# Mutating a nanobody against a Pseudomonas lipoprotein

The target is a J517_1871 family lipoprotein from Pseudomonas.

Target sequence: MRAIALFIAAATLAGCTMPFDDLRNNDFVSVQPQPAPSDIAGVWTGSAGPYLMTLIINSDGTGSHCYTWGESNVLERLKFDGNQVRIQDGSRLKVYRSGYQLIGQAPYTGSQPINFVQDSNLANASVYCAKNL

Starting nanobody: QVQLQESGGGLVQAGGSLRLSCAASGNISISQPMGWYRQAPGKEREFVAAIPSNGSTNYADSVKGRFTISRDNAKNTVYLQMNSLKPEDTAVYYCASGFGQYWGQGTQVTVSS

The two are predicted to dock like this:
Amino acid sequence: MRAIALFIAAATLAGCTMPFDDLRNNDFVSVQPQPAPSDIAGVWTGSAGPYLMTLIINSDGTGSHCYTWGESNVLERLKFDGNQVRIQDGSRLKVYRSGYQLIGQAPYTGSQPINFVQDSNLANASVYCAKNL
Amino acid sequence: QVQLQESGGGLVQAGGSLRLSCAASGNISISQPMGWYRQAPGKEREFVAAIPSNGSTNYADSVKGRFTISRDNAKNTVYLQMNSLKPEDTAVYYCASGFGQYWGQGTQVTVSS
């Protein structure tokens, strides 16, 4: 029982990537995923600053958020809350369709949108994201 | 509304150091991807440094080894420590959040020879 101090080994987390334990303003754990509309659910790839980003939004509102630039590779979880994609790092993207694109907009006045295209076979995703999603 | 406010810019001699700060306010998560960019007169804005959510930092080749990006979660602030400054580092430096979706107003760094 106490010899299973697995959490101390987890605490060694060589942890270049700690989950949300350090994020006091991040309520991702408590977000309840909501069903995503069929025109929102899917696999979406777009450019976000220097990063190539892929979202997987499942119909039940769970999903994955992956992005790559150079040696920076990040794979995180996401949840759709009925209006926004809530990302494990605390980021929020309001999502909506515009033609063939999914638009992701941070909920800040003056923020620039991210334009995503469908990418169900991950052909446009980074090599890292295509392999790890 | 959320704001990013840069500070710490100024005039410095070549070889000197400056530390830029970017204070985030509003509902910005302290672990959102953050970055520094710069724009010199007559040039396009260029990438300088980034710290994504997992902390794996990335740098433009021109600053690697001299500049360090870091994050202080308690202060909701990102820093750029700039050492061994060169006249070529003269620019307006911008903090950006959300993969470049939101930008601060910028702070001027001028490096004299």
């Amino acid at each position: 029982m106490r010899a299973i101090a697995l959490f101390i080994a987890a605490a060694t987390l060589a942890g270049c990537t700690m989950p949300f334990d350090d994020l006091r303003n991040n309520d991702f754990v408590s977000v309840q995923p909501q069903p995503a509309p069929s025109d929102i659910a899917g696999v979406w790839t777009g450019s976000a600053g220097p990063y190539l980003m892929t979202l997987i939004i499942n119909s039940d509102g769970t999903g994955s958020h992956c992005y790559t630039w150079g040696e920076s590779n990040v794979l995180e979880r996401l949840k759709f809350d009925g209006n926004q994609v809530r990302i494990q790092d605390g980021s929020r993207l309001k999502v909506y369709r515009s033609g063939y694109q999914l638009i992701g907009q941070a909920p800040y006045t003056g923020s620039q949108p991210i334009n995503f295209v469908q990418d169900s076979n991950l052909a446009n995703a980074s090599v890292y994201c295509a392999k790890n999603l | 509304q959320v704001q990013l406010q840069e500070s710490g810019g100024g005039l410095v001699q070549a070889g000197g150091s400056l530390r830029l700060s970017c204070a985030a306010s509003g509902n910005i998560s302290i672990s959102q991807p953050m970055g520094w960019y710069r724009q010199a007169p007559g040039k396009e804005r260029e990438f300088v440094a980034a710290i994504p959510s997992n902390g794996s930092t990335n740098y433009a080749d021109s600053v690697k080894g001299r500049f360090t990006i870091s994050r202080d979660n308690a202060k909701n602030t990102v820093y750029l420590q700039m050492n061994s400054l060169k006249p070529e580092d003269t620019a307006v430096y911008y903090c950006a959040s959300g993969f470049g979706q939101y930008w601060g107003q910028g702070t001027q760094v001028t490096v004299s020879s």

Every structure and outcome here comes from a prediction model, not from measurement. Numbering runs sequentially along each chain, without an antibody scheme.

The nanobody sits across the target's strands and adjoining loops. Its CDR3 rests Phe99 against target Ala48, Tyr51, Met53, His65 and Tyr67. CDR2 follows the target from Tyr67 to Glu76, while CDR1 reaches Asp89 and Tyr108.

Each mutant is compared with the parent, the best design so far. Swapped residues belong to the binder, their contact partners to the target.

## 1. Asparagine 27 to glycine, isoleucine 28 to phenylalanine

In CDR1, Asn27 grazes Arg92 and Tyr108, and Ile28 packs against Tyr108. Predicted affinity increases, and both swaps carry forward. Gly27 still brushes Tyr108, and Phe28 packs on it. Ring contact or a more flexible loop could be responsible.

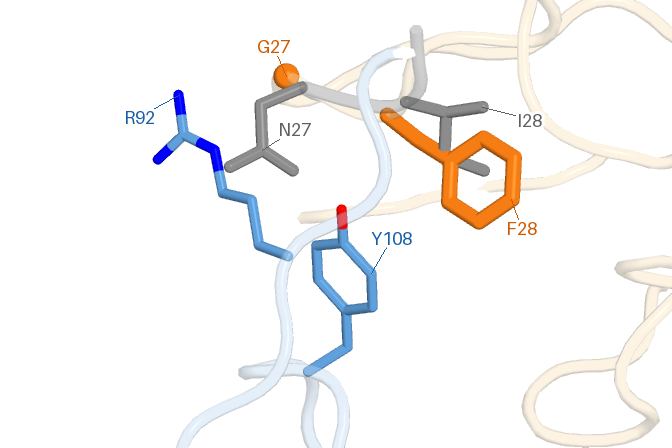
Asparagine 27 to glycine and isoleucine 28 to phenylalanine, with old side chains gray, new ones orange, and target Arg92 and Tyr108 blue. These views use one predicted model apiece and draw its polar contacts as dashes; the text counts only contacts that most of the models share.

## 2. Proline 33 to isoleucine, serine 53 to isoleucine

Pro33 in CDR1 lies against Tyr51 and Tyr67. Ser53 in CDR2 hydrogen-bonds to Tyr67 and Glu76 and touches Asp89. By the model, this mutant is far less likely to bind. No reliable pose emerges. Isoleucine may be a poor substitute for a hydroxyl beside acidic residues, though either swap could be responsible.

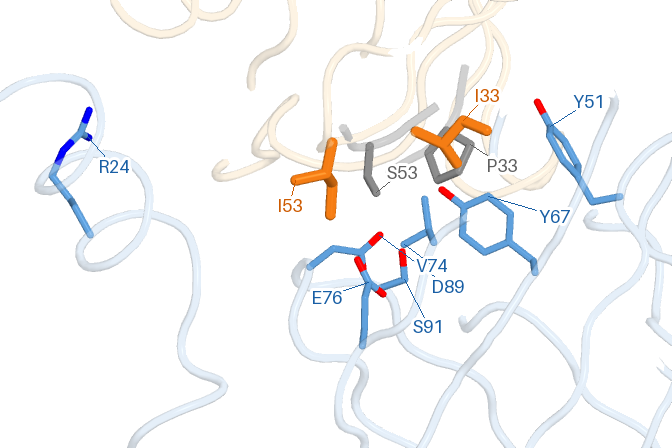
Isoleucines at 33 and 53, with target Tyr51, Tyr67, Glu76 and Asp89.

## 3. Serine 31 to glutamate

Ser31 in CDR1 touches Arg24 and hydrogen-bonds to Asn26 and the Asp89 backbone. The swap is expected to hurt badly. The model cannot place the mutant with confidence, perhaps because glutamate brings negative charge near Asp89.

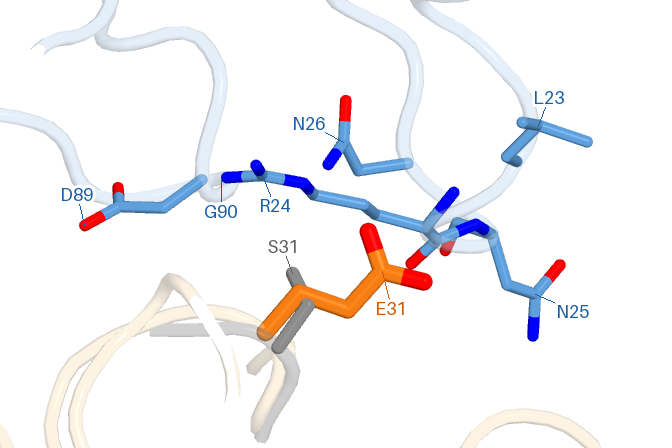
Serine 31 to glutamate, overlaid on the parent's pose, near target Arg24, Asn26 and Asp89.

## 4. Phenylalanine 99 to isoleucine

Phe99 occupies the largely aromatic patch around Tyr51, His65 and Tyr67, and bonds backbone to backbone with Gly49. Predicted affinity is much lower. The pose becomes uncertain, suggesting that a short, branched side chain cannot replace a flat ring here.

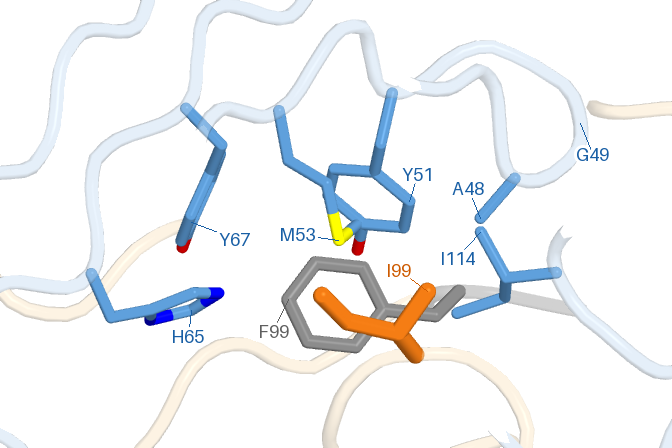
Phenylalanine 99 to isoleucine, with target Tyr51, Met53, His65 and Tyr67.

## 5. Proline 33 to valine, glycine 98 to serine

Pro33 contacts Tyr51 and Tyr67, while Gly98 in CDR3 skims Ala48 through Tyr51. The pair is predicted to destabilize the complex. Val33 keeps only Tyr51, and Ser98 finds no lasting partner. Binder Phe47 gains Pro50, but binder Ser53 and Asn54 lose Tyr67 and Val74 respectively, so CDR2 may be sitting less well.

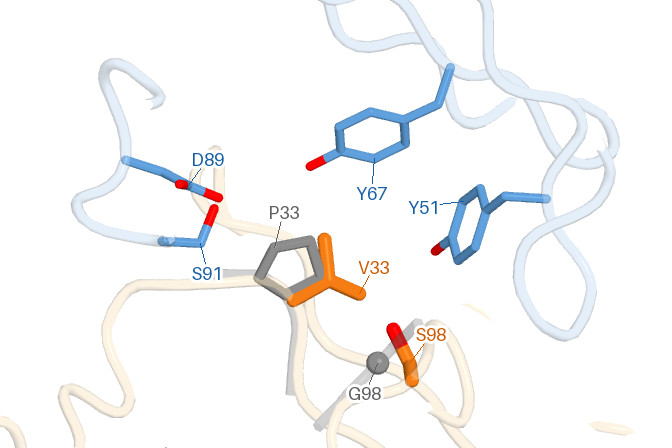
Proline 33 to valine and glycine 98 to serine, with target Tyr51 and Tyr67.

## 6. Asparagine 54 to methionine

Asn54 in CDR2 hydrogen-bonds to the Asn73 backbone and leans on Val74. Predicted affinity decreases sharply. No convincing complex forms, plausibly because methionine cannot supply the amide's hydrogen bond.

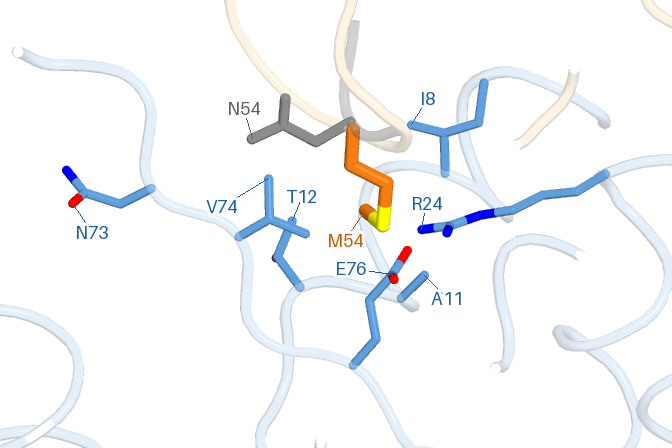
Asparagine 54 to methionine, overlaid on the parent's pose, near target Asn73 and Val74.

## 7. Phenylalanine 28 to isoleucine, serine 31 to histidine, tyrosine 59 to valine

Phe28 packs on Tyr108, Ser31 meets Arg24, Asn26 and Asp89, and Tyr59 in CDR2 has no regular partner. The model finds this mutant more likely to bind, and it becomes the parent.

Ile28 loses Tyr108, His31 keeps only Arg24, and Val59 grazes Trp69. Binder Gln32 trades a backbone bond with Asp89 for a bond to the Gly90 backbone, and binder Phe47 gains Gly49 and Pro50. Binder Pro33 and the Ser53 backbone lose Tyr67. The interface seems to resettle, and no single swap can be credited.

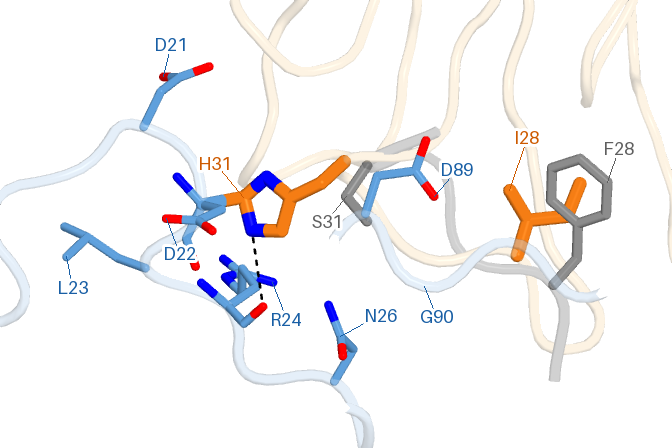
Serine 31 to histidine and phenylalanine 28 to isoleucine, with target Arg24, Asn26 and Asp89.

## 8. Asparagine 58 to aspartate, glycine 100 to aspartate

Asn58 in CDR2 packs on Trp69 and hydrogen-bonds to its backbone, while Gly100 in CDR3 makes no consistent contact. These swaps are predicted to destabilize the complex severely. The binder's placement is unresolved. Asp58 lacks the amide donor, and Asp100 may restrict the loop.

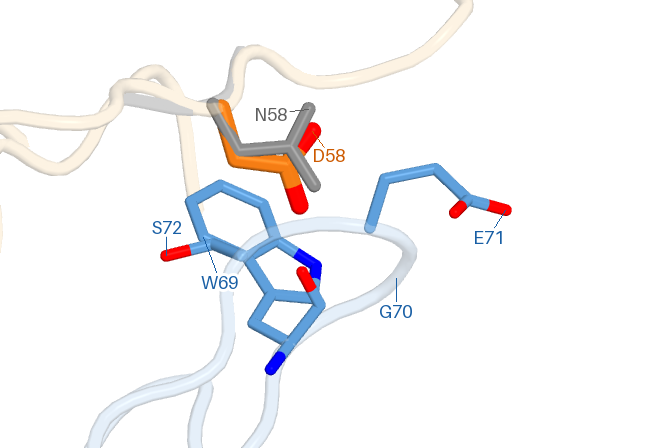
Asparagine 58 to aspartate, overlaid on the parent's pose, near target Trp69 and Glu71.

## 9. Serine 29 to glycine

Ser29 in CDR1 has no stable partner. Predicted affinity is far lower. Gly29 has none either, and binder Ser56 even gains a hydrogen bond to Ser72. The contacts do not explain this result.

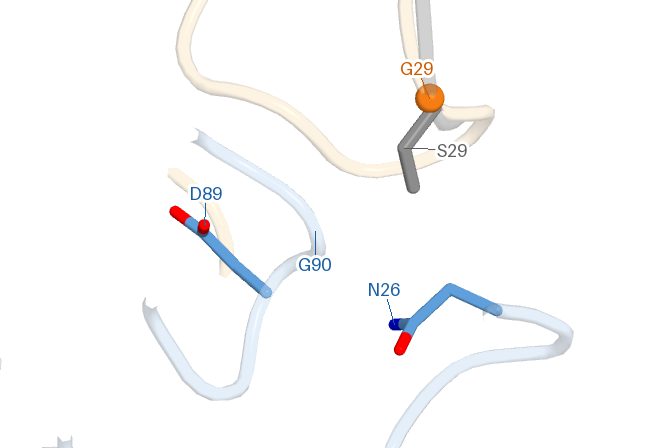
Serine 29 to glycine, with target Asn26, Asp89 and Gly90.

## 10. Phenylalanine 99 to methionine

Phe99 still lies against Ala48, Tyr51, Met53, His65 and Tyr67. Methionine is expected to hurt greatly. As with isoleucine, no dependable pose appears, so hydrophobicity without a ring seems insufficient.

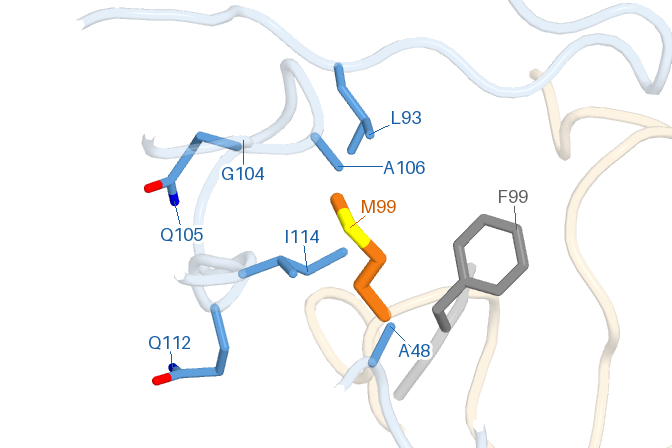
Phenylalanine 99 to methionine, overlaid on the parent's pose, with target Ala48, Leu93 and Ile114.

## 11. Histidine 31 to serine, glutamine 32 to proline

In CDR1, His31 rests on Arg24, while Gln32 packs on Gly90 and Ser91 and bonds to the Gly90 backbone. Binding becomes much less likely, by the model. The pose is unsettled. Earlier parents tolerate Ser31, so suspicion falls on proline, which donates no hydrogen bond and constrains the backbone.

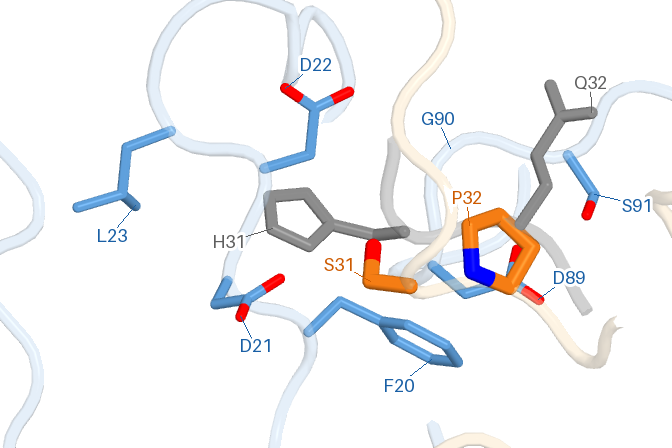
Histidine 31 to serine and glutamine 32 to proline, with target Asp89, Gly90 and Ser91.

## 12. Isoleucine 51 to methionine, serine 53 to lysine

In CDR2, Ile51 lightly touches Tyr51, and Ser53 bonds to Glu76 and packs on Asp89. Predicted affinity decreases steeply. The model settles on no clear arrangement. Lysine may be too long despite its complementary charge, though Met51 could also contribute.

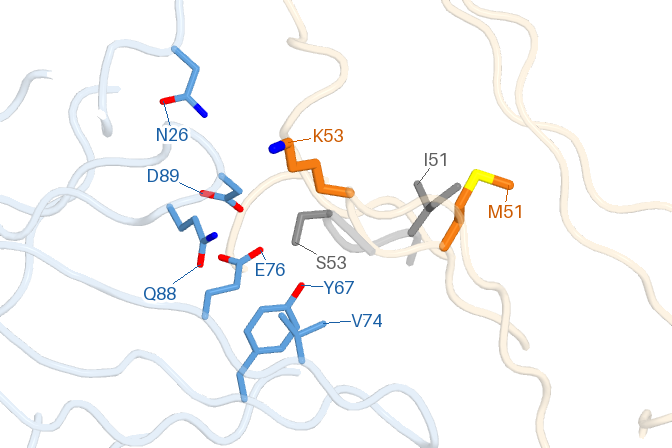
Serine 53 to lysine and isoleucine 51 to methionine, with target Tyr67, Glu76 and Asp89.

## 13. Isoleucine 30 to serine, histidine 31 to arginine, proline 52 to leucine

Ile30 in CDR1 lacks a steady partner, His31 touches Arg24, and Pro52 in CDR2 packs on Tyr67 and Val74. Together the swaps are expected to hurt substantially.

Ser30 stays unengaged, and Arg31 leaves Arg24, only brushing Asn26 and Asp89. Leu52 adds Tyr51 and Ser72, and binder Ser53 regains its backbone bond to Tyr67. However, binder Phe47 loses Gly49 and Pro50, and binder Ala50 loses Tyr51. Leucine's bulk may displace these neighbors.

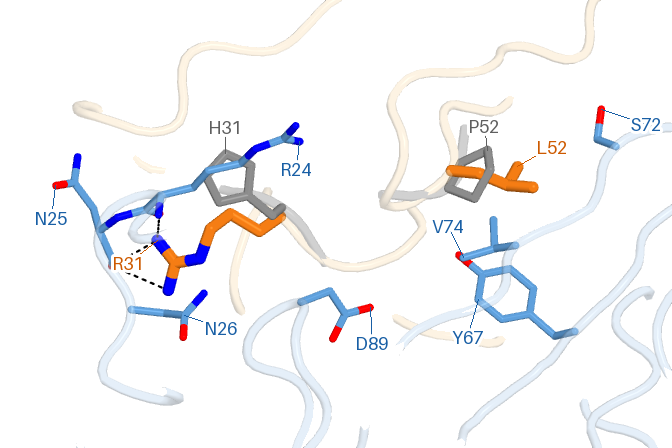
Proline 52 to leucine and histidine 31 to arginine, with target Arg24, Tyr67 and Val74.

## 14. Serine 56 to glycine, tyrosine 102 to phenylalanine

Ser56 in CDR2 packs on Ser72 and bonds to it through the backbone, while Tyr102 in CDR3 packs on Tyr108. Predicted affinity is much lower. Gly56 only grazes Ser72, Phe102 skims Tyr108 through Ser111, and binder Ala50 loses Tyr51. Removing these polar groups may loosen both edges of the interface.

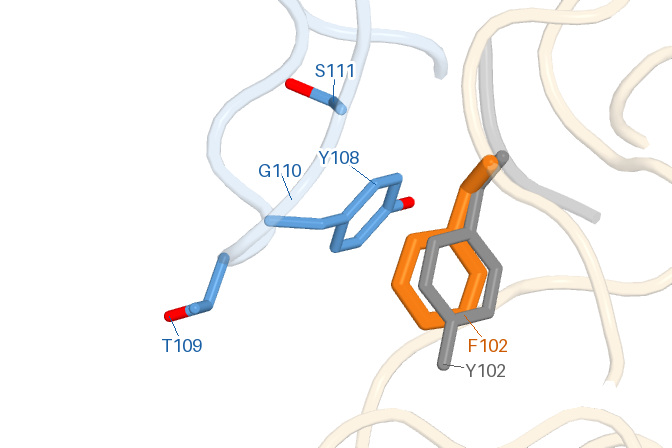
Tyrosine 102 to phenylalanine, with target Tyr108 through Ser111.

## 15. Phenylalanine 99 to tryptophan

Phe99 packs among Ala48, Tyr51, Met53, His65 and Tyr67, its backbone bonded to Gly49. The swap is predicted to stabilize the complex and is kept.

Trp99 retains those contacts, reaches Ile87, Ser91 and Leu93, and hydrogen-bonds to Tyr67. Binder Tyr102 gains Gly110, while binder Asn54 loses Val74 and binder Gln101 loses side-chain bonds to Gly104 and Gln112. The larger ring system probably fills the pocket better while adding a donor.

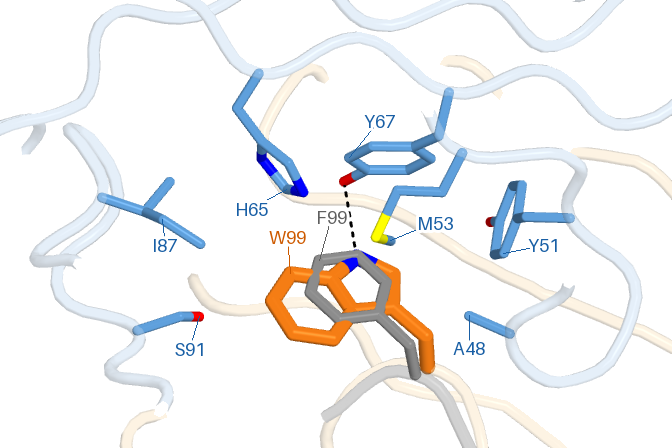
Phenylalanine 99 to tryptophan, with target Tyr51, Tyr67, Ile87 and Ser91.

## What this target wants

Mutant 15 is the best design, with a confidently modelled interface and much higher predicted affinity than the start. It carries Gly27, His31, Val59 and Trp99.

Final nanobody: QVQLQESGGGLVQAGGSLRLSCAASGGISIHQPMGWYRQAPGKEREFVAAIPSNGSTNVADSVKGRFTISRDNAKNTVYLQMNSLKPEDTAVYYCASGWGQYWGQGTQVTVSS

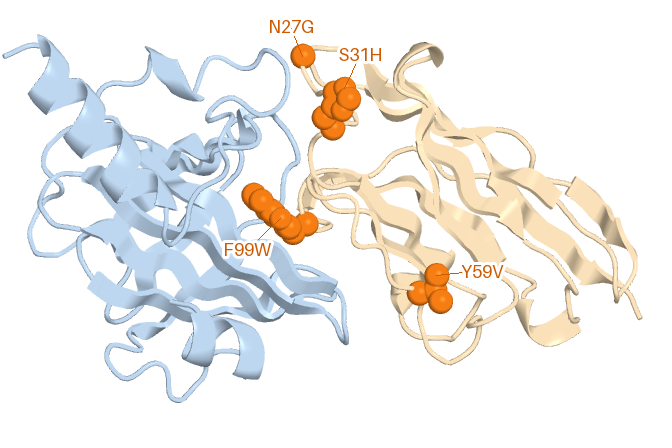
The final complex, target pale blue and binder pale orange, with side chains changed from the start as orange spheres.

The predictions favor a large aromatic at binder position 99, preferably tryptophan, in the pocket around target Tyr51, His65 and Tyr67. They favor compact, polar CDR2 residues: Ser53 at target Glu76, Asn54 at Asn73, Ser56 at Ser72 and Asn58 at Trp69. Binder His31 against Arg24, Gln32 at Gly90 and Tyr102 on Tyr108 complete the rim, though evidence for most of these comes from combined swaps.

The predictions disfavor aliphatic residues at binder position 99, glutamate at 31, methionine at 54 and glycine at 29. More tentatively, they argue against enlarging Ser53, replacing Pro33 or Pro52, or placing proline at 32.